# Designing a minibinder for the ribonuclease P protein

The target is the protein component of ribonuclease P from Hyphomicrobiales.

Target sequence: MHRIVKRKDFLAAASGLRANSGPLLLQGRDRADETAPRIGLTVTKKHGNAVERNRIRRRLRAAVRDALPRAGKDGFDYVIVARRAALGTPFADLVKDIERGIARLHSGSRRPPRPAREQTARGPAHADGETLHDQ

Starting binder: SAREELLRLYRRFEEVHREFVDEFEKEGYDEERVNRLVDESYALAYRIIDLAERYLPESREHARKFLEDYLGRLAGLPSQ

Every structure and binding outcome here is a computed prediction, and none has been measured.

1. The first design combines Ala45→Val, in the binder's helix 2, with Leu74→Met, in its tail loop. Ala45 has no stable contact, while Leu74 grazes target Arg3, Ile4, Ile39 and Gly40. With these substitutions, predicted affinity stays about where it was, so the start remains the parent sequence. Val45 reaches target Leu11 and the Met74 backbone hydrogen-bonds to target Thr42, but these contacts bring no net gain.

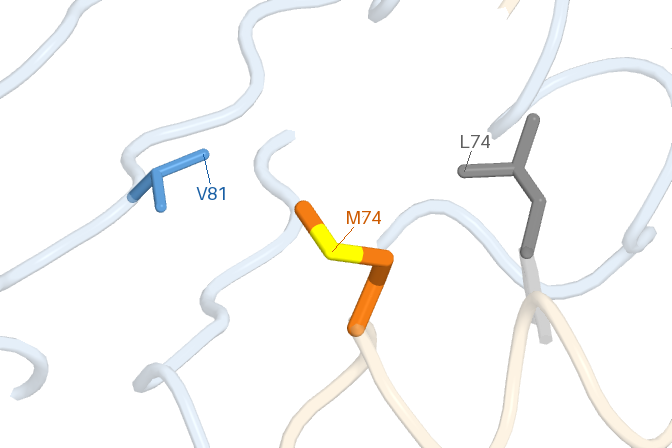
Leu74→Met near target Val81, overlaid on the new pose, with the old side chain gray, the new one orange and target residues blue. Throughout, dashed lines are the polar contacts of just the one model drawn; some don't hold up in repeat predictions, and the text doesn't count them.

2. Next come Phe20→Ser and Ala75→Gly. Phe20, in helix 1, rests on target Leu25 and Val81; Ala75 has no steady partner. Our model estimates that the pair diminishes binding. It cannot place the variant reliably, perhaps because a small, polar serine leaves that hydrophobic patch uncovered.

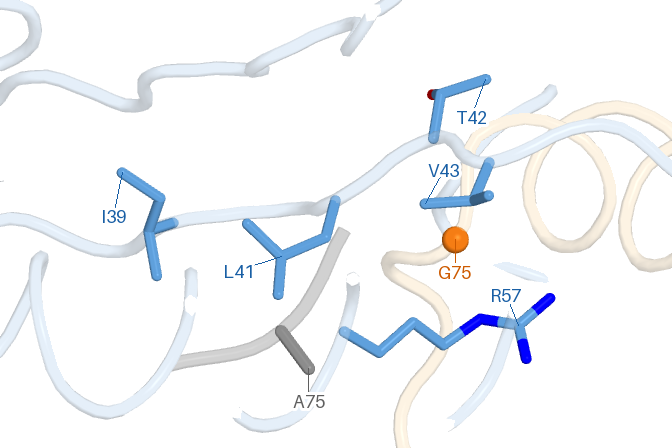
Ala75→Gly overlaid on the parent pose, near target Ile39, Leu41 and Thr42.

3. Phe20→Ala changes the same ring, alongside Tyr42→Phe in helix 2, where tyrosine brushes target Phe10 and Gln27. Benchmarked against the parent sequence, the variant ranks lower for predicted binding. Its pose is uncertain too. Both designs that shrink Phe20 suffer, suggesting that bulk matters there, though neither isolates it.

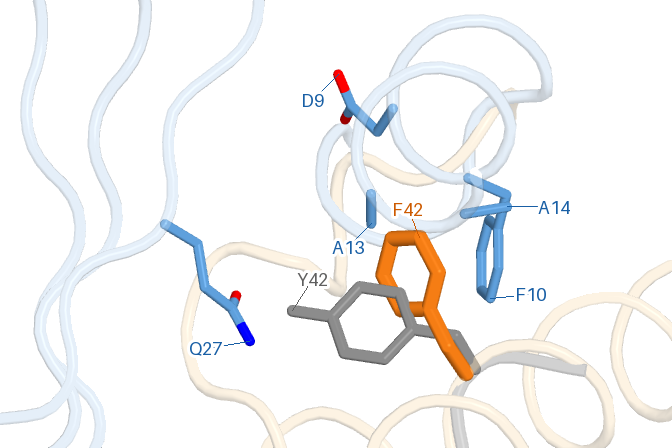
Tyr42→Phe overlaid on the parent pose, near target Phe10 and Gln27.

4. This design pairs Glu25→Lys with Val38→Ile. Glu25, in helix 1, lies against target Arg83 and hydrogen-bonds to target His47 and the Arg84 backbone; Val38, in helix 2, leans on target Arg18. Evaluated for binding, the pair gets an unfavorable prediction. No dependable pose emerges. Lysine cannot accept those hydrogen bonds and may be repelled by the arginines.

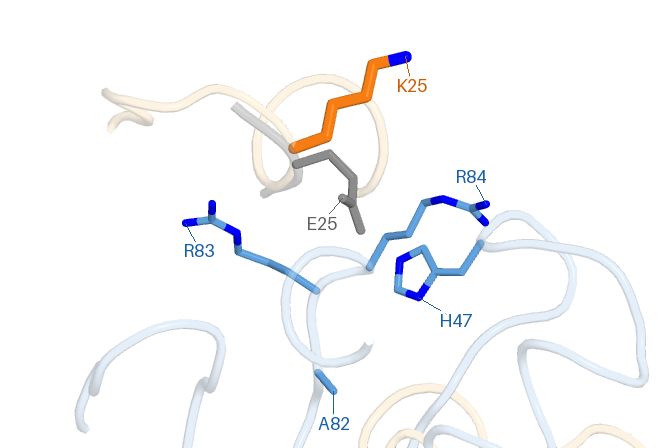
Glu25→Lys overlaid on the parent pose, near target His47, Arg83 and Arg84.

5. Tyr70→Arg, in helix 3, and Ser79→Lys, in the tail, replace residues with no lasting target contact. Together they make predicted binding stronger, and this becomes the parent sequence. Neither new residue finds a steady partner, so the effect may be indirect: the pose shifts, bringing binder Tyr46 onto target Arg7 and binder Ile49 onto target Phe10, while binder Tyr29 leaves target Arg83.

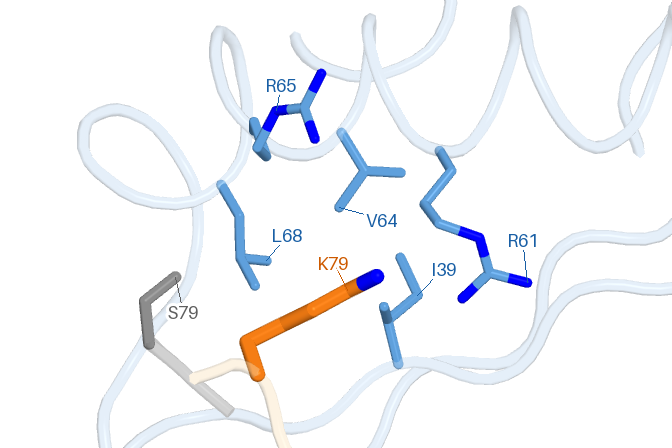
Ser79→Lys near target Arg61, Val64 and Arg65.

6. Here the substitutions are Tyr29→Asp, Leu67→Phe, Asp69→Asn and Leu77→Ala. Tyr29 hydrogen-bonds to target Asn20, Leu67 meets target Phe10, Asp69 skims target Lys45, and Leu77 sits on target Ile39. The computed binding call is greatly weakened relative to the parent sequence. The pose is unresolved; shortening Tyr29 and Leu77 may remove support at separate sites.

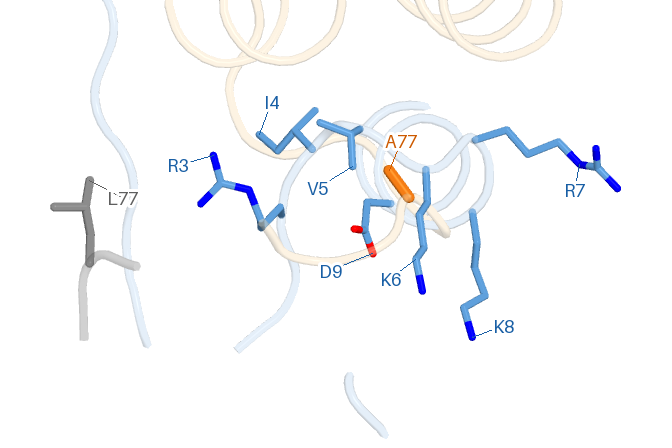
Leu77→Ala overlaid on the parent pose, with target residues Arg3 through Asp9.

7. Arg64→Ile and Leu74→Ala come next. Arg64, in helix 3, touches target Val5 and lies near the like-charged target Arg3; Leu74 contacts target Ile4. With this pair, predicted affinity rises, and both are carried forward. Ile64 has no steady contact, but Ala74 settles against target Arg38, Ile39 and Asp77. Binder Tyr46 gains a hydrogen bond to the target Leu11 backbone, while binder Glu27 loses a salt bridge to target Arg83. Less repulsion and a closer-fitting tail could each contribute.

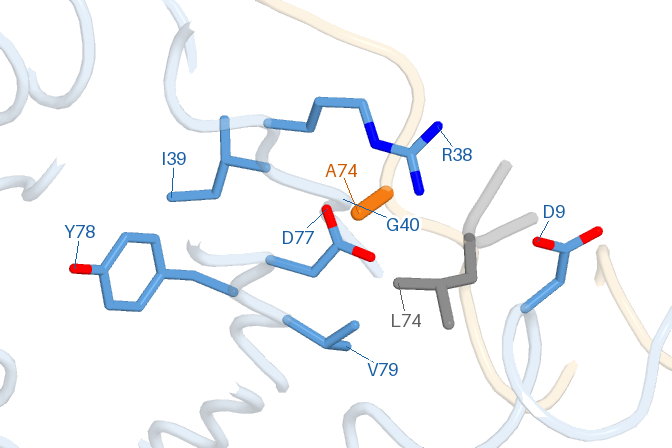
Leu74→Ala near target Arg38, Ile39 and Asp77.

8. Val21→Asp changes a helix 1 residue lying against target Thr44 and Lys46, and Lys79→Pro changes one that grazes target Arg65. Our model estimates that binding is essentially unchanged, so the parent sequence stays. Asp21 still meets target Thr44 and hydrogen-bonds to the target Lys45 backbone, while Pro79 has no stable partner. Binder Tyr46 loses its backbone bond to the target, so gains and losses may cancel.

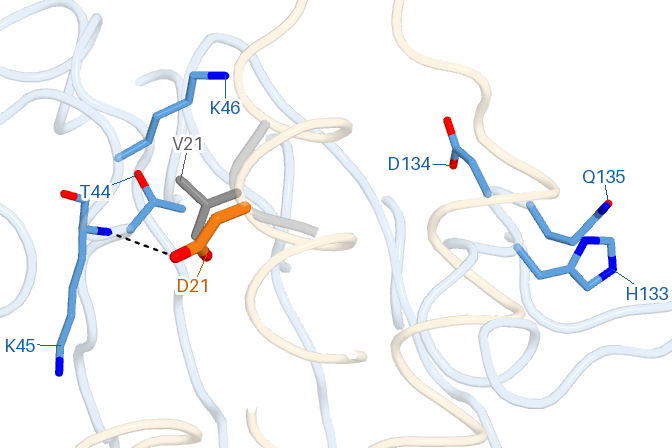
Val21→Asp near target Thr44, Lys45 and Lys46.

9. This design carries Ser41→Ile, Tyr46→Glu, Glu68→Ser and Arg73→Lys. Ser41 has no regular partner, Tyr46 touches target Leu11 and bonds to its backbone, Glu68 rests on target Phe10, and Arg73 skims target Ile39 and Gly40. Against the parent sequence, it ranks far lower for predicted binding. With no trustworthy pose, lost packing around target Phe10 and Leu11 is only a plausible cause.

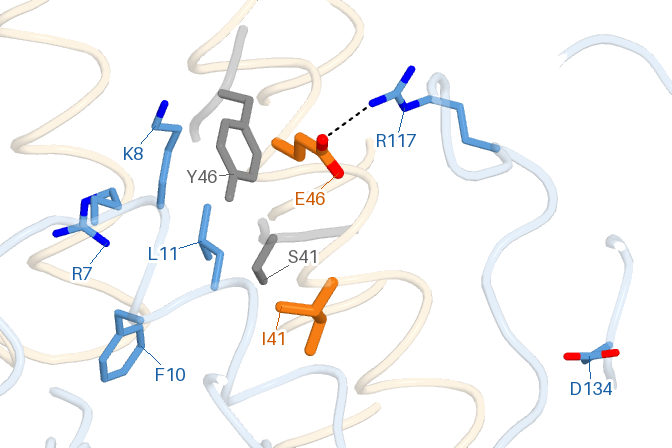
Tyr46→Glu and Ser41→Ile near target Arg7, Phe10 and Leu11.

10. Tyr46→Glu now joins Asp22→Arg, Val34→Leu and Ala74→Ser. Asp22 forms a salt bridge with target Lys46, Val34 brushes target Leu25, and Tyr46 and Ala74 sit as before. The predicted effect on binding is unfavorable. Arg22 puts positive charge beside that lysine, Glu46 still touches target Leu11 but loses the hydrogen bond, Leu34 has no steady contact, and Ser74 only grazes the target. Any of these could contribute.

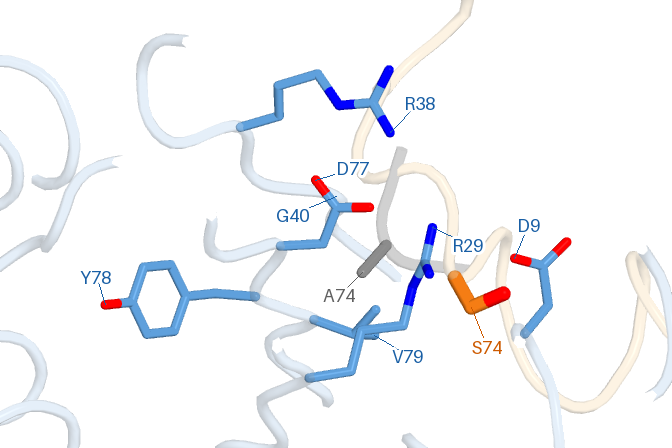
Ala74→Ser near target Asp9, Asp77 and Val79.

11. Glu14→Val alters a helix 1 residue with no stable target contact, and Glu61→Arg a helix 3 residue that just reaches target His2. They make predicted binding weaker. The binder adopts a different pose in which neither new residue holds the target. Contacts do not explain the loss, though removing negative charge may be unhelpful against such a basic protein.

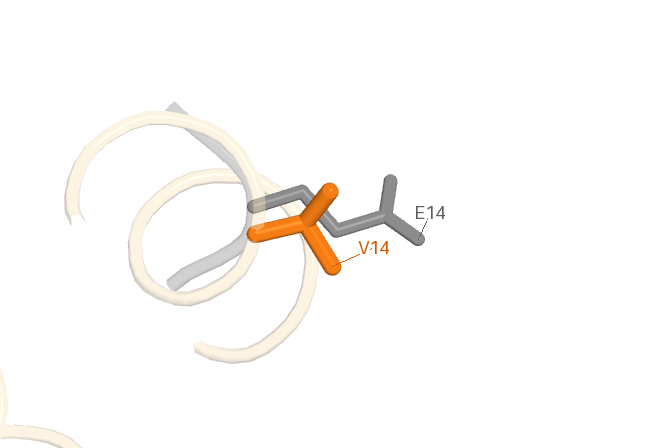
Glu14→Val, with the old binder overlaid on the new pose and no target residue close enough to draw.

12. Val16→Met, in helix 1, and Ile49→Val, in helix 2, change residues without steady target contacts in the current parent sequence. The computed binding call is weakened. Met16 finds no partner, while Val49 reaches target Phe10. The shifted pose gains some contacts but separates binder Phe24 from target Thr44 and binder Glu25 from target Lys46, and breaks binder Tyr46's hydrogen bond, which may outweigh them.

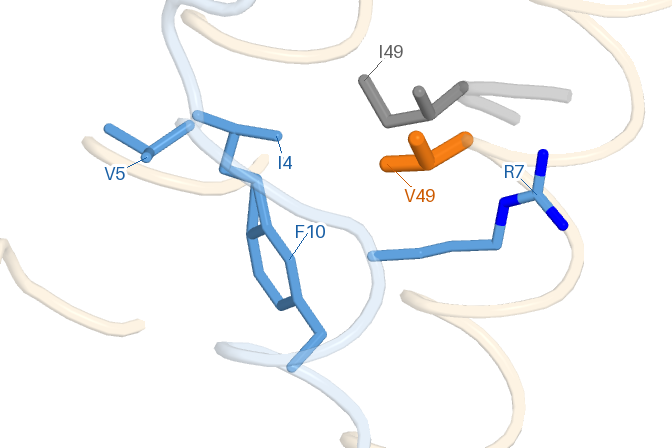
Ile49→Val near target Arg7 and Phe10.

13. Next are Glu31→Gln, Val38→Ile, Ala75→Gly and Gly76→Gln. Glu31 skims target Asn20, Val38 leans on target Arg18, and Ala75 and Gly76 lightly touch target Arg38 and Ile39. With these substitutions, predicted affinity rises sharply, giving a new parent sequence. Gln31 and Ile38 keep their partners. Gly75 makes a backbone-to-backbone hydrogen bond with target Ile39, and Gln76 lies on target Gly40 and bonds to the target Leu41 backbone. Elsewhere, binder Tyr42 bonds to target Gln27 and binder Asp50 forms a salt bridge with target Arg7. Fastening the tail along a target strand probably helps, though no substitution is isolated. The presence of Gly75 and Ile38 here also points toward Ser20 and Lys25 as the problems in designs 2 and 4.

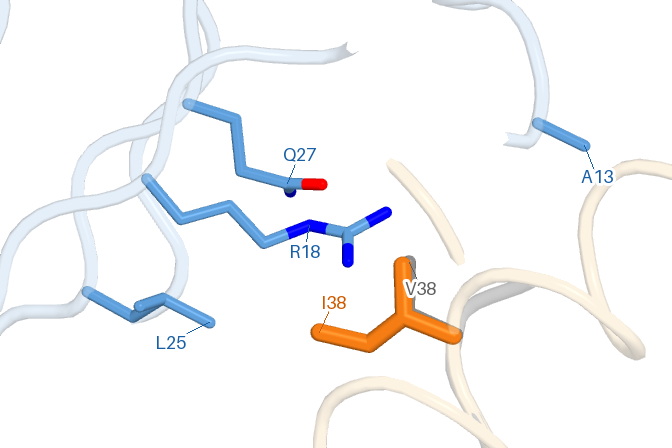
Val38→Ile near target Arg18, Leu25 and Gln27.

14. This design combines Phe24→Glu, Asp50→Gln, Glu68→Tyr and Ala74→Asp. Phe24, in helix 1, covers target Leu25, Thr44, Val81 and Arg83. Asp50 pairs with target Arg7, Glu68 touches target Phe10, and Ala74 bonds to the target Asp9 backbone beside target Asp77. Our model estimates greatly diminished binding. It finds no reliable pose, perhaps because new acids face both a hydrophobic patch and the target's aspartates.

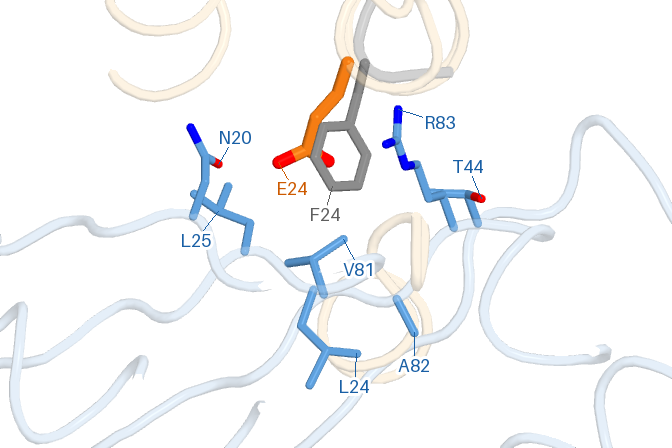
Phe24→Glu overlaid on the parent pose, near target Leu25, Val81 and Arg83.

15. Glu25→Pro comes with Asp50→Leu. Glu25 now hydrogen-bonds to target Thr44 and the Arg84 backbone, and Asp50 holds target Arg7. Compared with the parent sequence, the variant ranks far lower for predicted binding. Its placement is uncertain. Neither replacement can make those polar contacts, and proline may distort the end of helix 1.

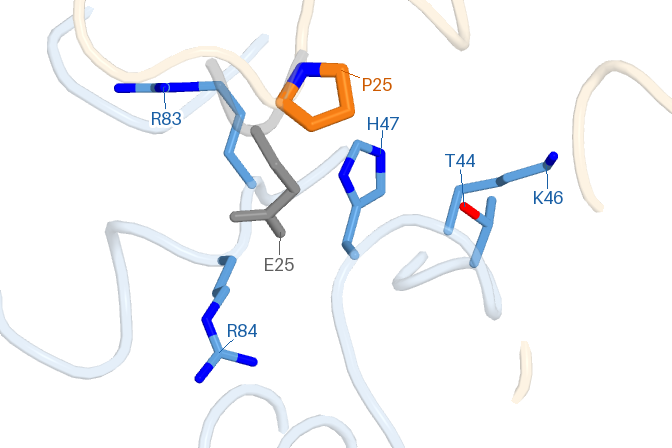
Glu25→Pro near target Thr44, Arg83 and Arg84.

16. The substitutions are Asp39→Lys, Asp50→Glu, Glu68→Ala and Arg70→Leu. The aspartates, both in helix 2, pair with target Arg18 and Arg7 respectively; Glu68 meets target Phe10, and Arg70 grazes target Thr42. The predicted effect is strongly unfavorable. No clear pose results. Charge reversal beside target Arg18 is a likely cost, and Glu50, though still acidic, may be too long.

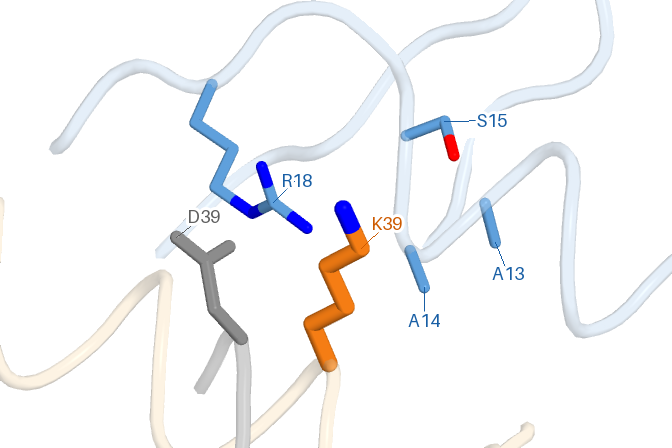
Asp39→Lys near target Ala14 and Arg18.

17. Here Glu25→Asp joins Ile49→Ala, Ala74→Phe and Gln76→Lys. Ile49 now rests on target Arg7 and Phe10, Glu25 bonds to target Thr44 and Arg84, Ala74 sits by target Asp9 and Asp77, and Gln76 bonds to target Leu41. The set makes predicted binding much weaker. The pose is undetermined, but shorter side chains may fall short at 25 and 49, while phenylalanine may crowd the tail.

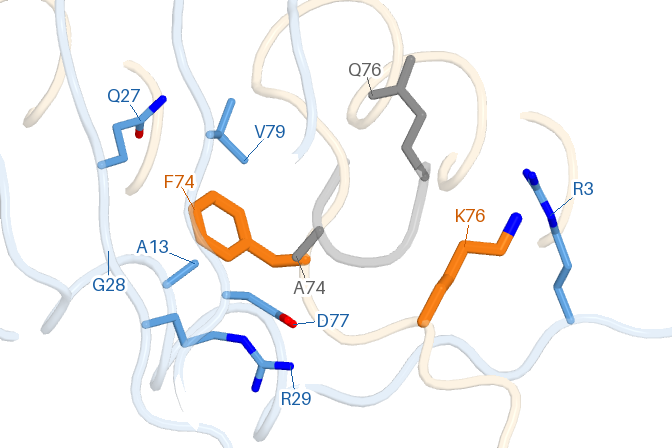
Ala74→Phe and Gln76→Lys near target Gln27, Arg29 and Asp77.

18. Arg60→Asn changes a helix 3 residue that hydrogen-bonds to the target Val5 backbone, and Ala74→Gly removes the methyl group beside target Asp77. The computed binding call is greatly weakened relative to the parent sequence. The model cannot settle on a pose. Asparagine may lack the reach, and a glycine next to Gly75 may leave the tail too flexible.

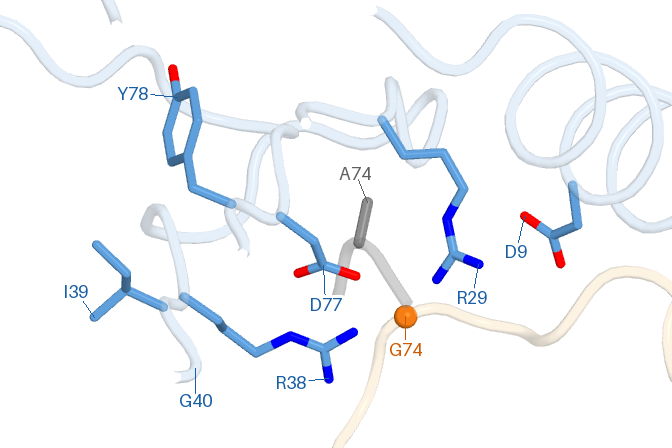
Ala74→Gly near target Asp9, Arg38 and Asp77.

The best design overall is design 13, which includes the substitutions from designs 5 and 7. It has a confidently modelled interface and is predicted to bind far better than the start.

Final binder: SAREELLRLYRRFEEVHREFVDEFEKEGYDQERVNRLIDESYALAYRIIDLAERYLPESREHAIKFLEDRLGRAGQLPKQ

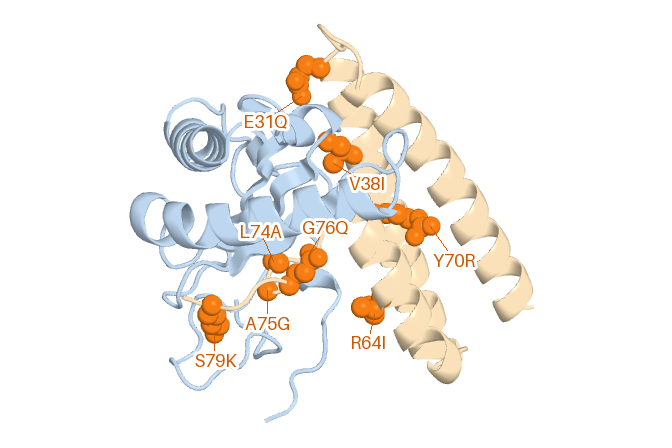
The final complex, with the target pale blue, the binder pale orange and side chains that differ from the start as orange spheres.

What does this target want? Since substitutions always came in groups, the lessons for single positions are inferences. The predictions favor large hydrophobic side chains, binder Phe20 and Phe24, over target Leu25 and Val81. They also favor surrounding target Phe10 with binder Tyr42, Tyr46, Ile49, Ile64, Leu67, Leu71 and the side chain of Glu68. Binder Asp22, Asp39 and Asp50 supply negative charge for target Lys46, Arg18 and Arg7 respectively, while binder Glu25 and Arg60 have the length to hydrogen-bond to the target's backbone.

In the binder's tail, the predictions favor a compact Ala74, followed by Gly75, Gln76 and a hydrophobic Leu77 running along target Ile39 to Leu41. They argue against removing the aromatic rings, putting positive charge at binder positions 22, 25 or 39, and giving up the small, nonpolar side chain at 74 once the tail is seated.